The target is the DNA/RNA-binding protein Alba.

Target sequence: MAAKQKGKGSEEKSSSTENMVFVGKKPTMSYVLACVMQLSQGANEVRVVARGRAISKAVDVVEIVRQRFMPDSVKLGEIKIGTEIIGSGDDQRNVSTIEIELKKV

Starting antibody Fv, numbered sequentially along each chain: VH: QVQLVQSGAEVKKPGASVKVSCKAFGYTFTDTFIHWVRQAPGQGLEWVGWIYPADAITNYAQKFQGRVTMTRDTSISTAYMELSRLRSDDTAVYYCARATTTREALDIWGQGTMVTVSS VL: DIQMTQSPSSVSASVGDRVTIACRASESVRTSLNWYQQRPGKAPQLLIYAASNLQSGVPSRFSGSGSGTDFTLTINSLQPEDFATYYCQQYSIVGSTFGGGTKLEIK

Predicted complex (target, then binder):
């Protein structure tokens, strides 16, 4: 579940990339638990990241953490949307992205 | 019929480890949490931790952190709890219990496994 | 860590009596509070979940109430099979805590 780190200068790197949850094909609850466990075990924030059709699921994950599992200890932080280019050559296409920050209160 | 069946009683010496099993029947093992709860003779219930069998995420009570390991084998619908560096005050009945992701309560309990730690 | 304080630690009562058992949390747990019955030599059994919801198969003489920090379990018209120990539990996937228990004995 942990995000890959990237360099700050020539690459997109976060000093807290181990605190990212990339939403994919696993059950929604798996991503919820990844967030909850990181926040419970010392992380001050977690970023929930998704692209394309997984964006709706990422919002679900964030809201389940906030509303059901950590309603008094976690708040919504910064939300970033964007575009990522995927594929190569003639198969390049744009896909929407989201990053949602969950912060300990 | 939904049930949890645990391994038999264990007698251990201080410093040893014990591994208790909990086999699930009658429901989808990976859709739920398995909690472990212990009860020393004549005492109340004490939460040890849980495992989520779908991907083996765990959460342990602080008291047991570093001494307990919870695992599972999804092919046989079985959860395990291993407690290491045993001491006499670990003597207890160890229960496994199920919680669903929607009902946040321990609705099915195993029969308990007595672990006795004595010199 | 959330502390759960149960009171009384024991109570003597007769068949037909009404008994109320209290559970207090050290901080708000909203309605994430469960009640269990444990008969001697047996595993606990769920009675009440989410403060006030009766588990399937539990007699209607059992009821739960409360929210936040103060919760009660009420047993109306005690039956012989109700003499047992009762535990409250604050449930959370970040950590759960049981109360110390209330032993209900026949007078």
């Amino acid at each position: 579940m942990a995000a890959k780190q990237k360099g700050k200068g020539s690459e997109e790197k976060s000093s807290s990339t181990e605190n990212m949850v990339f939403v994919g094909k696993k059950p929604t609850m798996s991503y919820v638990l990844a967030c909850v466990m990181q926040l419970s075990q010392g992380a001050n924030e977690v970023r929930v990241v998704a692209r394309g059709r997984a964006i709706s699921k990422a919002v679900d994950v964030v809201e389940i953490v906030r509303q059901r599992f950590m309603p008094d200890s976690v708040k919504l932080g910064e939300i970033k949307i964007g575009t990522e280019i995927i594929g190569s050559g003639d198969d390049q296409r744009n896909v929407s992205t989201i990053e949602i920050e969950l912060k300990k209160v | 019929q939904v049930q949890l069946v645990q391994s038999g009683a264990e007698v251990k010496k201080p410093g040893a480890s014990v591994k208790v099993s909990c086999k699930a029947f009658g429901y989808t093992f990976t859709d739920t949490f398995i909690h472990w709860v212990r009860q020393a003779p004549g005492q109340g219930l004490e939460w040890v931790g849980w495992i989520y069998p779908a991907d083996a995420i765990t959460n342990y009570a602080q008291k047991f952190q570093g001494r307990v390991t919870m695992t599972r084998d999804t092919s046989i619908s079985t959860a395990y709890m291993e407690l290491s560096r045993l001491r006499s005050d670990d003597t207890a009945v160890y229960y496994c219990a199920r919680a669903t992701t929607t009902r946040e309560a321990l609705d099915i309990w195993g029969q308990g496994t007595m672990v006795t730690v004595s010199s | 860590d959330i502390q759960m304080t149960q009171s009384p630690s024991s109570v003597s009562a007769s068949v037909g009596d009404r008994v109320t058992i209290a559970c207090r949390a050290s901080e708000s747990v909203r309605t994430s509070l469960n009640w269990y019955q444990q008969r001697p030599g047996k595993a606990p059994q769920l009675l009440i979940y989410a403060a006030s919801n009766l588990q399937s198969g539990v007699p209607s003489r059992f009821s739960g109430s409360g929210s936040g920090t103060d919760f009660t379990l009420t047993i109306n018209s005690l039956q012989p099979e109700d003499f047992a120990t009762y535990y409250c539990q604050q449930y959370s996937i970040v950590g759960s805590t049981f109360g110390g228990g209330t032993k209900l004995e026949i007078k």

Every structure and outcome here comes from computational prediction, not from a laboratory measurement.

Problem 1. The mutations are T to V at position H:101 and R to E at H:103 (H: and L: mark the heavy and light chains; Alba's residues have no prefix). In CDR-H3, H:T101 rests against M29 and forms a backbone hydrogen bond with R68, while H:R103 has no stable contact. What happens?

Solution. This step is predicted to boost binding, and the variant becomes the parent for further mutations. H:V101 keeps both contacts and H:E103 makes none. Replacing a positive charge with a negative one near R68 may help, but neither mutation is tested alone.

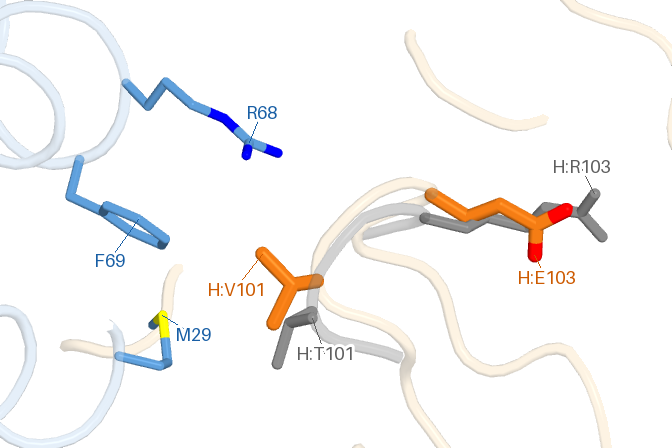
T to V at H:101 and R to E at H:103 near M29, R68 and F69, with old side chains gray, new ones orange and target residues blue. The close-ups each come from a single predicted structure, whose polar contacts are dashed; a bond that most other predictions lack is treated as absent in the text.

Problem 2. This step combines F to L at H:33, V to T at H:101, T to D at H:102 and Y to F at L:91. H:F33 lies against M29 and L33, H:V101 contacts M29 and R68, H:T102 grazes R68, and L:Y91 has no lasting contact. How does it fare?

Solution. Predicted binding is essentially unchanged, so the parent stays. H:L33 only brushes L33, H:T101 and H:I57 disengage, and H:D102 and L:F91 behave like their predecessors. New packing of H:Y52 against S30, and of H:E103 against M29 and F69, may compensate.

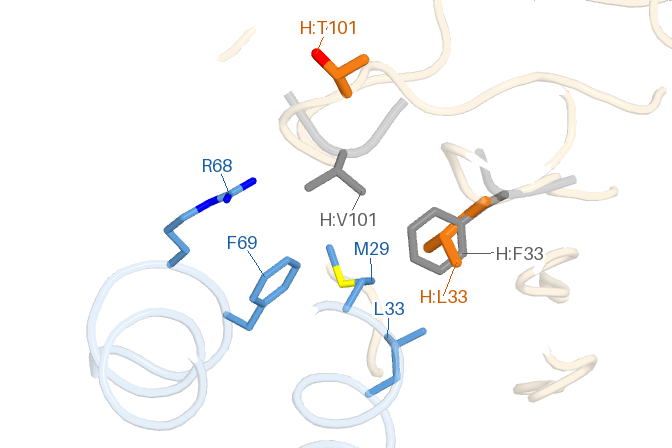
V to T at H:101 and F to L at H:33, with M29, L33, R68 and F69.

Problem 3. H:Y52 in CDR-H2 covers M29 and L33, and H:T102 skims R68. What follows from Y to H at position H:52 with T to V at H:102?

Solution. The pair is predicted to diminish binding sharply and is dropped. No reliable binding arrangement emerges, so the new contacts are unknown. The smaller, more polar histidine may cover the hydrophobic patch poorly.

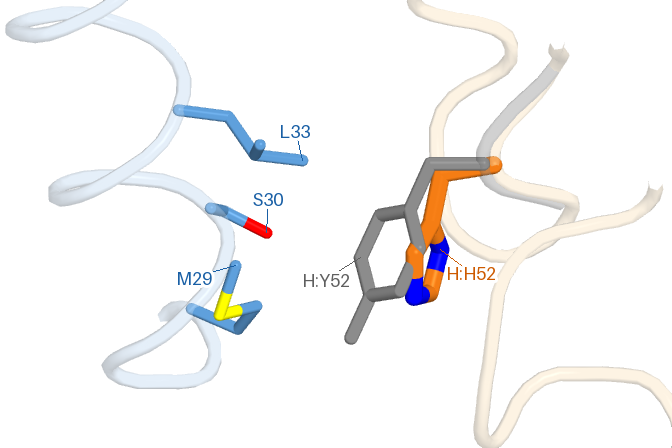
Y to H at H:52, drawn on the parent's pose with M29, S30 and L33.

Problem 4. Consider P to I at H:53, A to Q at H:99, T to D at H:102 and E to D at H:104. The first two have no regular partner on Alba, H:T102 grazes R68, and H:E104 forms a salt bridge with R68. What is the effect?

Solution. A large boost in binding is predicted, making this the parent. H:D104 keeps the salt bridge, H:Q99 and H:D102 brush R68, and H:I53 stays clear. H:Y52 gains S30, while L:I93 loses V36 and L:V94 loses S40. A shorter bridging side chain and extra negative charge may suit R68, though the four mutations cannot be separated.

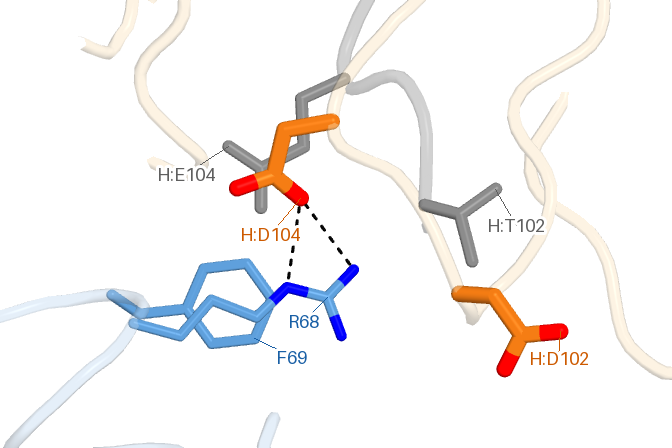
E to D at H:104 and T to D at H:102 beside R68 and F69.

Problem 5. H:V101 contacts M29 and R68, and H:D104 pairs with the charge of R68. What do V to D at H:101 and D to A at H:104 do?

Solution. They are predicted to diminish binding greatly, and the parent is retained. The variant cannot be placed on Alba with confidence. A likely cause is that alanine cannot form the salt bridge.

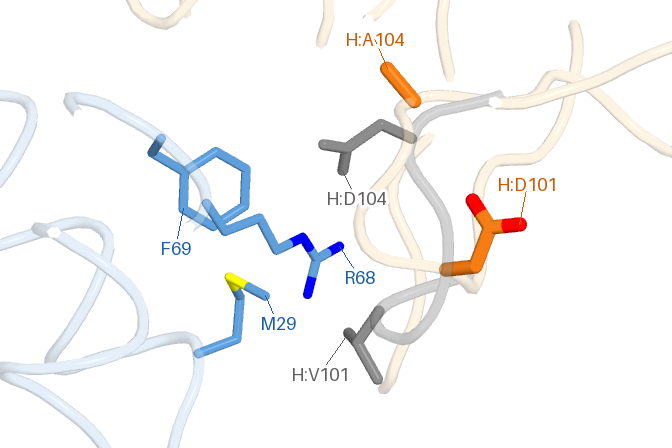
V to D at H:101 and D to A at H:104, on the parent's pose with M29, R68 and F69.

Problem 6. Take T to I at H:58, E to R at H:103, D to L at H:104 and V to I at L:29. H:T58 grazes M37, H:E103 grazes R68, H:D104 bridges to R68, and L:V29 lacks a stable contact. How does binding respond?

Solution. The set is predicted to diminish binding and is not kept. H:L104 nestles against R68 and F69, H:R103 disengages, and H:Y52 loses S30; both isoleucines behave like the old residues. Hydrophobic packing apparently cannot replace the charge attraction around R68.

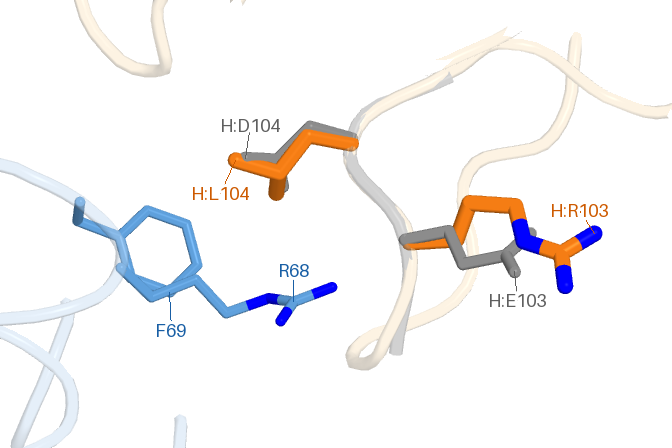
D to L at H:104 and E to R at H:103 near R68 and F69, with the parent laid onto the variant's pose.

Problem 7. H:V101 packs against M29 and hydrogen-bonds to R68, the salt-bridge partner of H:D104. What about V to Y at H:101 with D to W at H:104?

Solution. Predicted binding diminishes steeply, so the parent stands. H:Y101 still meets M29, H:W104 lies against F69, and L:I93 gains V36. Both bonds to R68 disappear, which probably outweighs the aromatic packing.

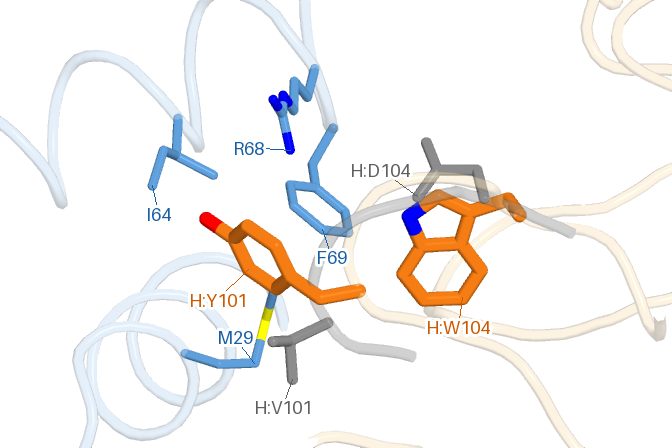
V to Y at H:101 and D to W at H:104, with M29, I64, R68 and F69.

Problem 8. The mutations are Y to R at H:52 and R to Y at L:30. H:Y52 covers M29, S30 and L33, while L:R30 in CDR-L1 rests on P71 and forms a salt bridge with D72. What results?

Solution. This step is predicted to diminish binding severely and is discarded. With no dependable modelled complex, the reason is an inference: arginine brings charge to a largely hydrophobic patch, and tyrosine cannot form the D72 salt bridge.

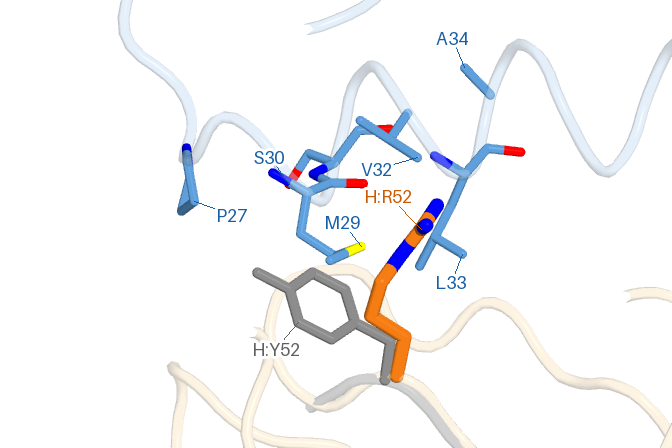
Y to R at H:52, on the parent's pose near M29, S30 and L33.

Problem 9. H:N59 lies against M37, H:E103 brushes R68, and L:I93 contacts L33 and F69. How do N to S at H:59, E to D at H:103 and I to V at L:93 fare?

Solution. Together they are predicted to diminish binding, leaving the parent in place. H:D103 gains a backbone hydrogen bond to R68 and L:V93 meets V36 and F69, but H:S59 hardly reaches M37 and H:W50 loses it. Thinner packing around M37 may be the cost.

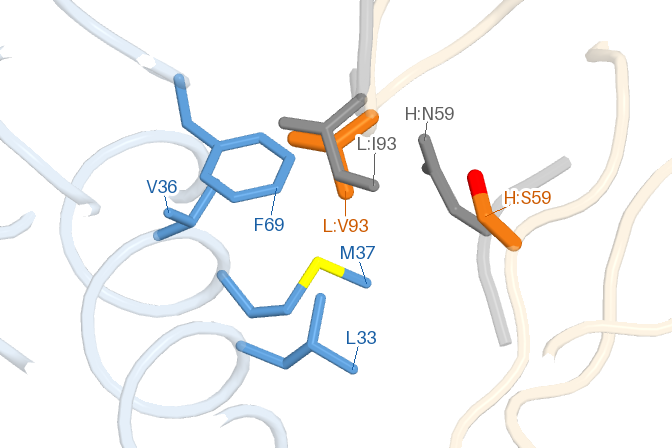
I to V at L:93 and N to S at H:59, with L33, V36, M37 and F69.

Problem 10. L:Q55 has no stable contact, and L:Y91 skims F69. What comes of Q to E at L:55 and Y to F at L:91?

Solution. Binding is predicted to stay about level, and the parent is kept. Neither new residue engages Alba, and L:I93 loses L33. The lost contacts seem to matter little.

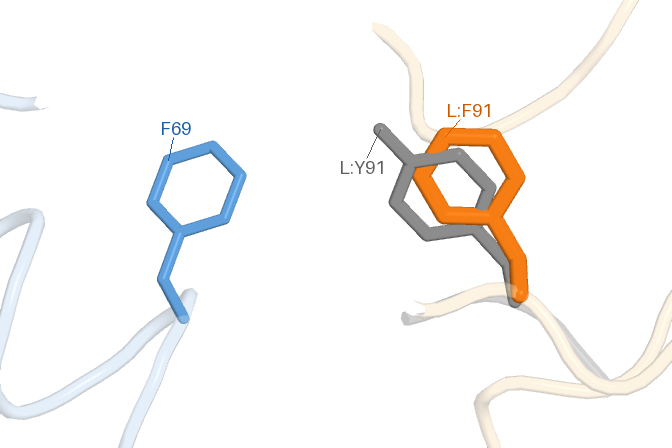
Y to F at L:91 beside F69.

Problem 11. This step makes Y to P at H:52, D to Y at H:55, Q to Y at H:99 and R to S at L:30. H:Y52 covers M29, S30 and L33, H:D55 hydrogen-bonds to S30, H:Q99 grazes R68, and L:R30 holds P71 and D72. What is expected?

Solution. Binding is predicted to diminish greatly, and the variant is set aside. Its position on Alba is uncertain. Removing an aromatic surface, a hydrogen-bonding carboxylate and a salt bridge together probably strips away too much.

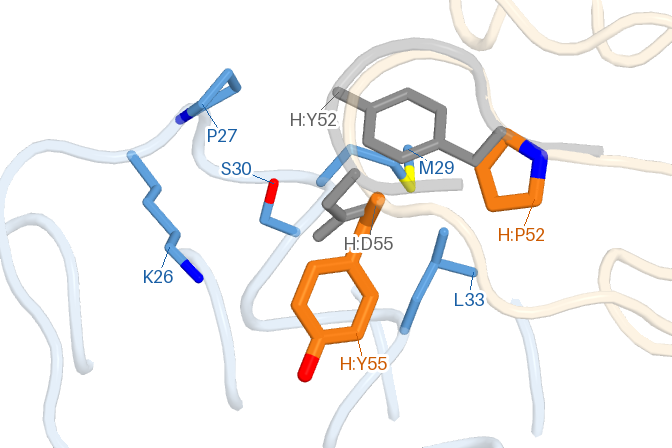
Y to P at H:52 and D to Y at H:55, on the parent's pose near M29, S30 and L33.

Problem 12. CDR-H3 receives Q to A at H:99, V to D at H:101, D to T at H:102 and E to R at H:103. H:V101 contacts M29 and R68, and the other three lightly touch R68. What happens?

Solution. These mutations are predicted to diminish binding and are not carried forward. H:D101 keeps both contacts, H:T102 and H:R103 brush R68, and H:A99 disengages. The light chain regains V36 and S40, while H:Y52 loses S30. A less negative loop may suit R68 less well. Since aspartate fits at H:101 here, the lost salt bridge looks the likelier culprit in step 5.

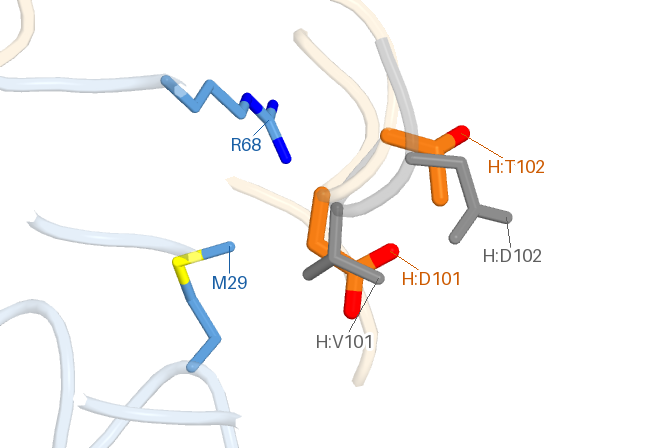
V to D at H:101 and D to T at H:102, with M29 and R68.

Problem 13. Neither H:T32 nor L:Q55 consistently touches Alba. What do T to S at H:32 and Q to E at L:55 do?

Solution. They leave predicted binding about the same, and the parent continues. The new residues also stay out of contact, which probably explains it.

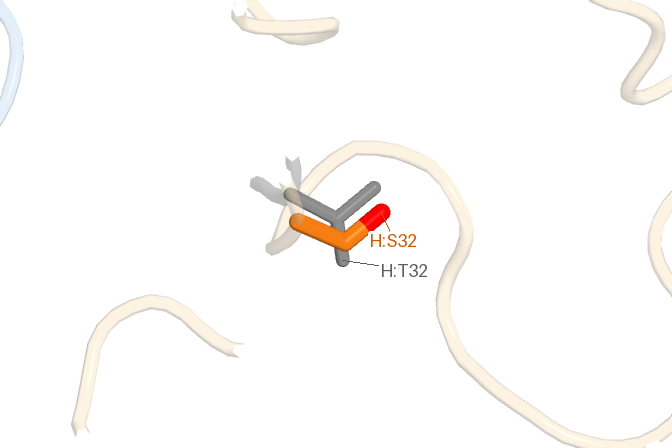
T to S at H:32, with no target residue near enough to draw.

Problem 14. Consider A to H at position H:105, Y to F at L:91 and G to V at L:95. Of these CDR3 residues, only L:Y91 reaches Alba, grazing F69. How does the variant compare?

Solution. It is predicted to boost binding and becomes the parent. No new residue makes a stable contact, but H:E103 gains a backbone hydrogen bond to R68, L:I93 trades L33 for V36, and L:V94 regains S40, while H:W50 loses M37. The benefit may be indirect, through loop shape. L:F91 also appeared in two neutral steps, hinting that the other mutations matter more.

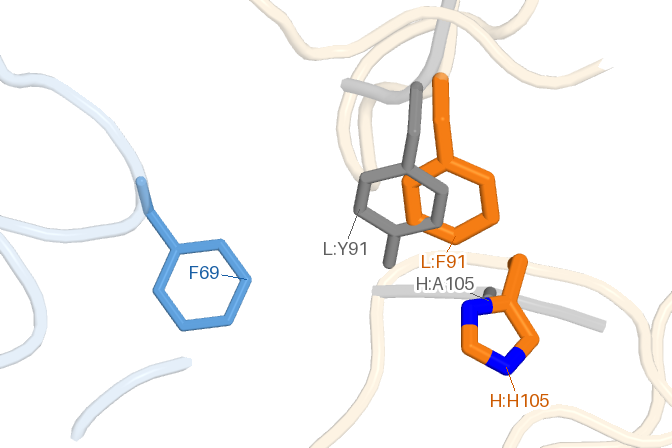
Y to F at L:91 and A to H at H:105 near F69.

Problem 15. H:D104 pairs with R68, and L:R30 pairs with D72 while resting on P71. What follows from D to V at H:104 and R to M at L:30?

Solution. The pair is predicted to diminish binding strongly, so the parent remains. H:V104 and L:M30 still touch R68 and D72 respectively, but both salt bridges vanish, as do the P71 contact and the H:E103 hydrogen bond. Contact without complementary charge appears insufficient.

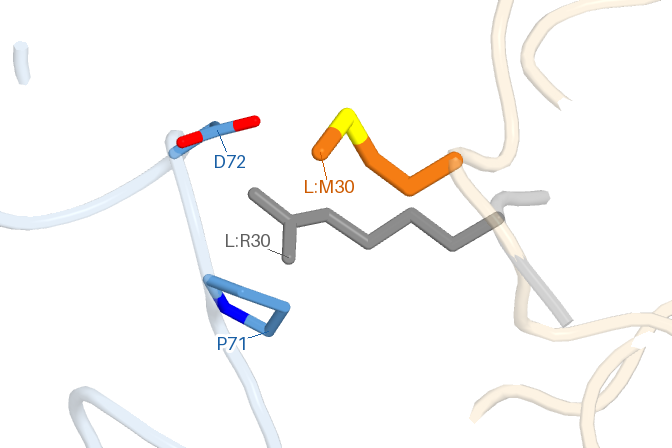
R to M at L:30 beside P71 and D72.

Problem 16. Take D to N at H:55, N to D at H:59, R to P at L:30 and V to T at L:94. H:D55 hydrogen-bonds to S30, H:N59 meets M37, L:R30 holds P71 and D72, and L:V94 meets S40. What is the outcome?

Solution. Predicted binding is greatly diminished, and the parent is kept. No trustworthy arrangement is available to inspect. Losing the D72 salt bridge and placing a charge beside M37 are both plausible causes.

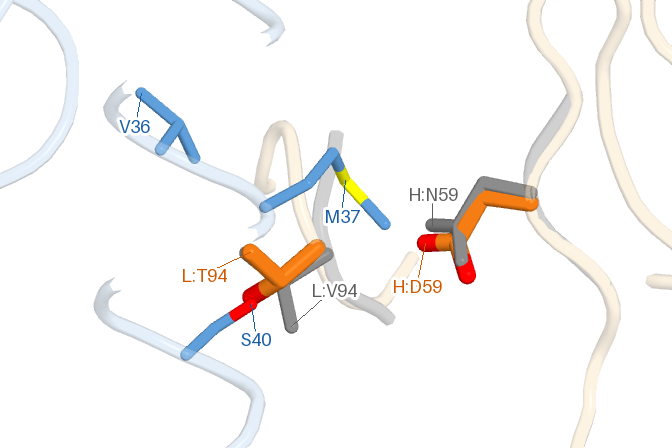
N to D at H:59 and V to T at L:94, on the parent's pose with V36, M37 and S40.

The best design carries the mutations of steps 1, 4 and 14 and is predicted to bind far better than the start: VH: QVQLVQSGAEVKKPGASVKVSCKAFGYTFTDTFIHWVRQAPGQGLEWVGWIYIADAITNYAQKFQGRVTMTRDTSISTAYMELSRLRSDDTAVYYCARQTVDEDHLDIWGQGTMVTVSS VL: DIQMTQSPSSVSASVGDRVTIACRASESVRTSLNWYQQRPGKAPQLLIYAASNLQSGVPSRFSGSGSGTDFTLTINSLQPEDFATYYCQQFSIVVSTFGGGTKLEIK

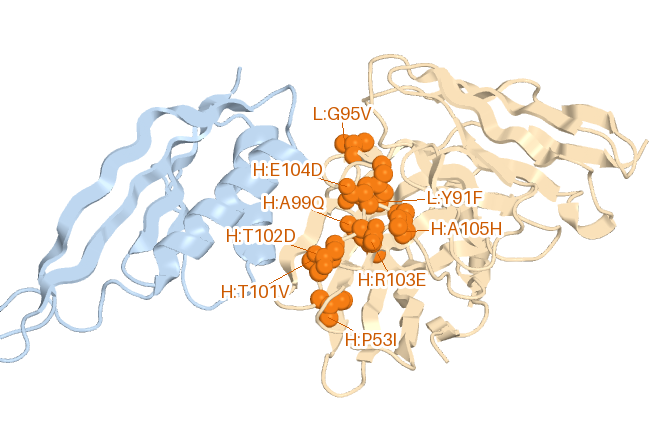
The final complex, with Alba pale blue, the antibody pale orange and side chains that differ from the start as orange spheres.

The predictions favor a binder that combines hydrophobic cover with complementary charges. Aromatic H:F33, H:W50 and H:Y52, with aliphatic H:I57, cover the M29 and L33 patch. H:D55 hydrogen-bonds to S30, H:N59 meets M37, and the branched L:I93 and L:V94 cover V36, F69 and S40. R68 is best served by an acidic CDR-H3, with a carboxylate at H:104 and backbone hydrogen bonds at H:101 and H:103, while D72 pairs with arginine at L:30.

Although mutations always came in groups, every variant that removed the acid at H:104, the arginine at L:30 or the tyrosine at H:52 had weaker predicted binding. The predictions argue against those replacements and, more tentatively, against arginine at H:103 or shorter side chains at H:59 and L:93.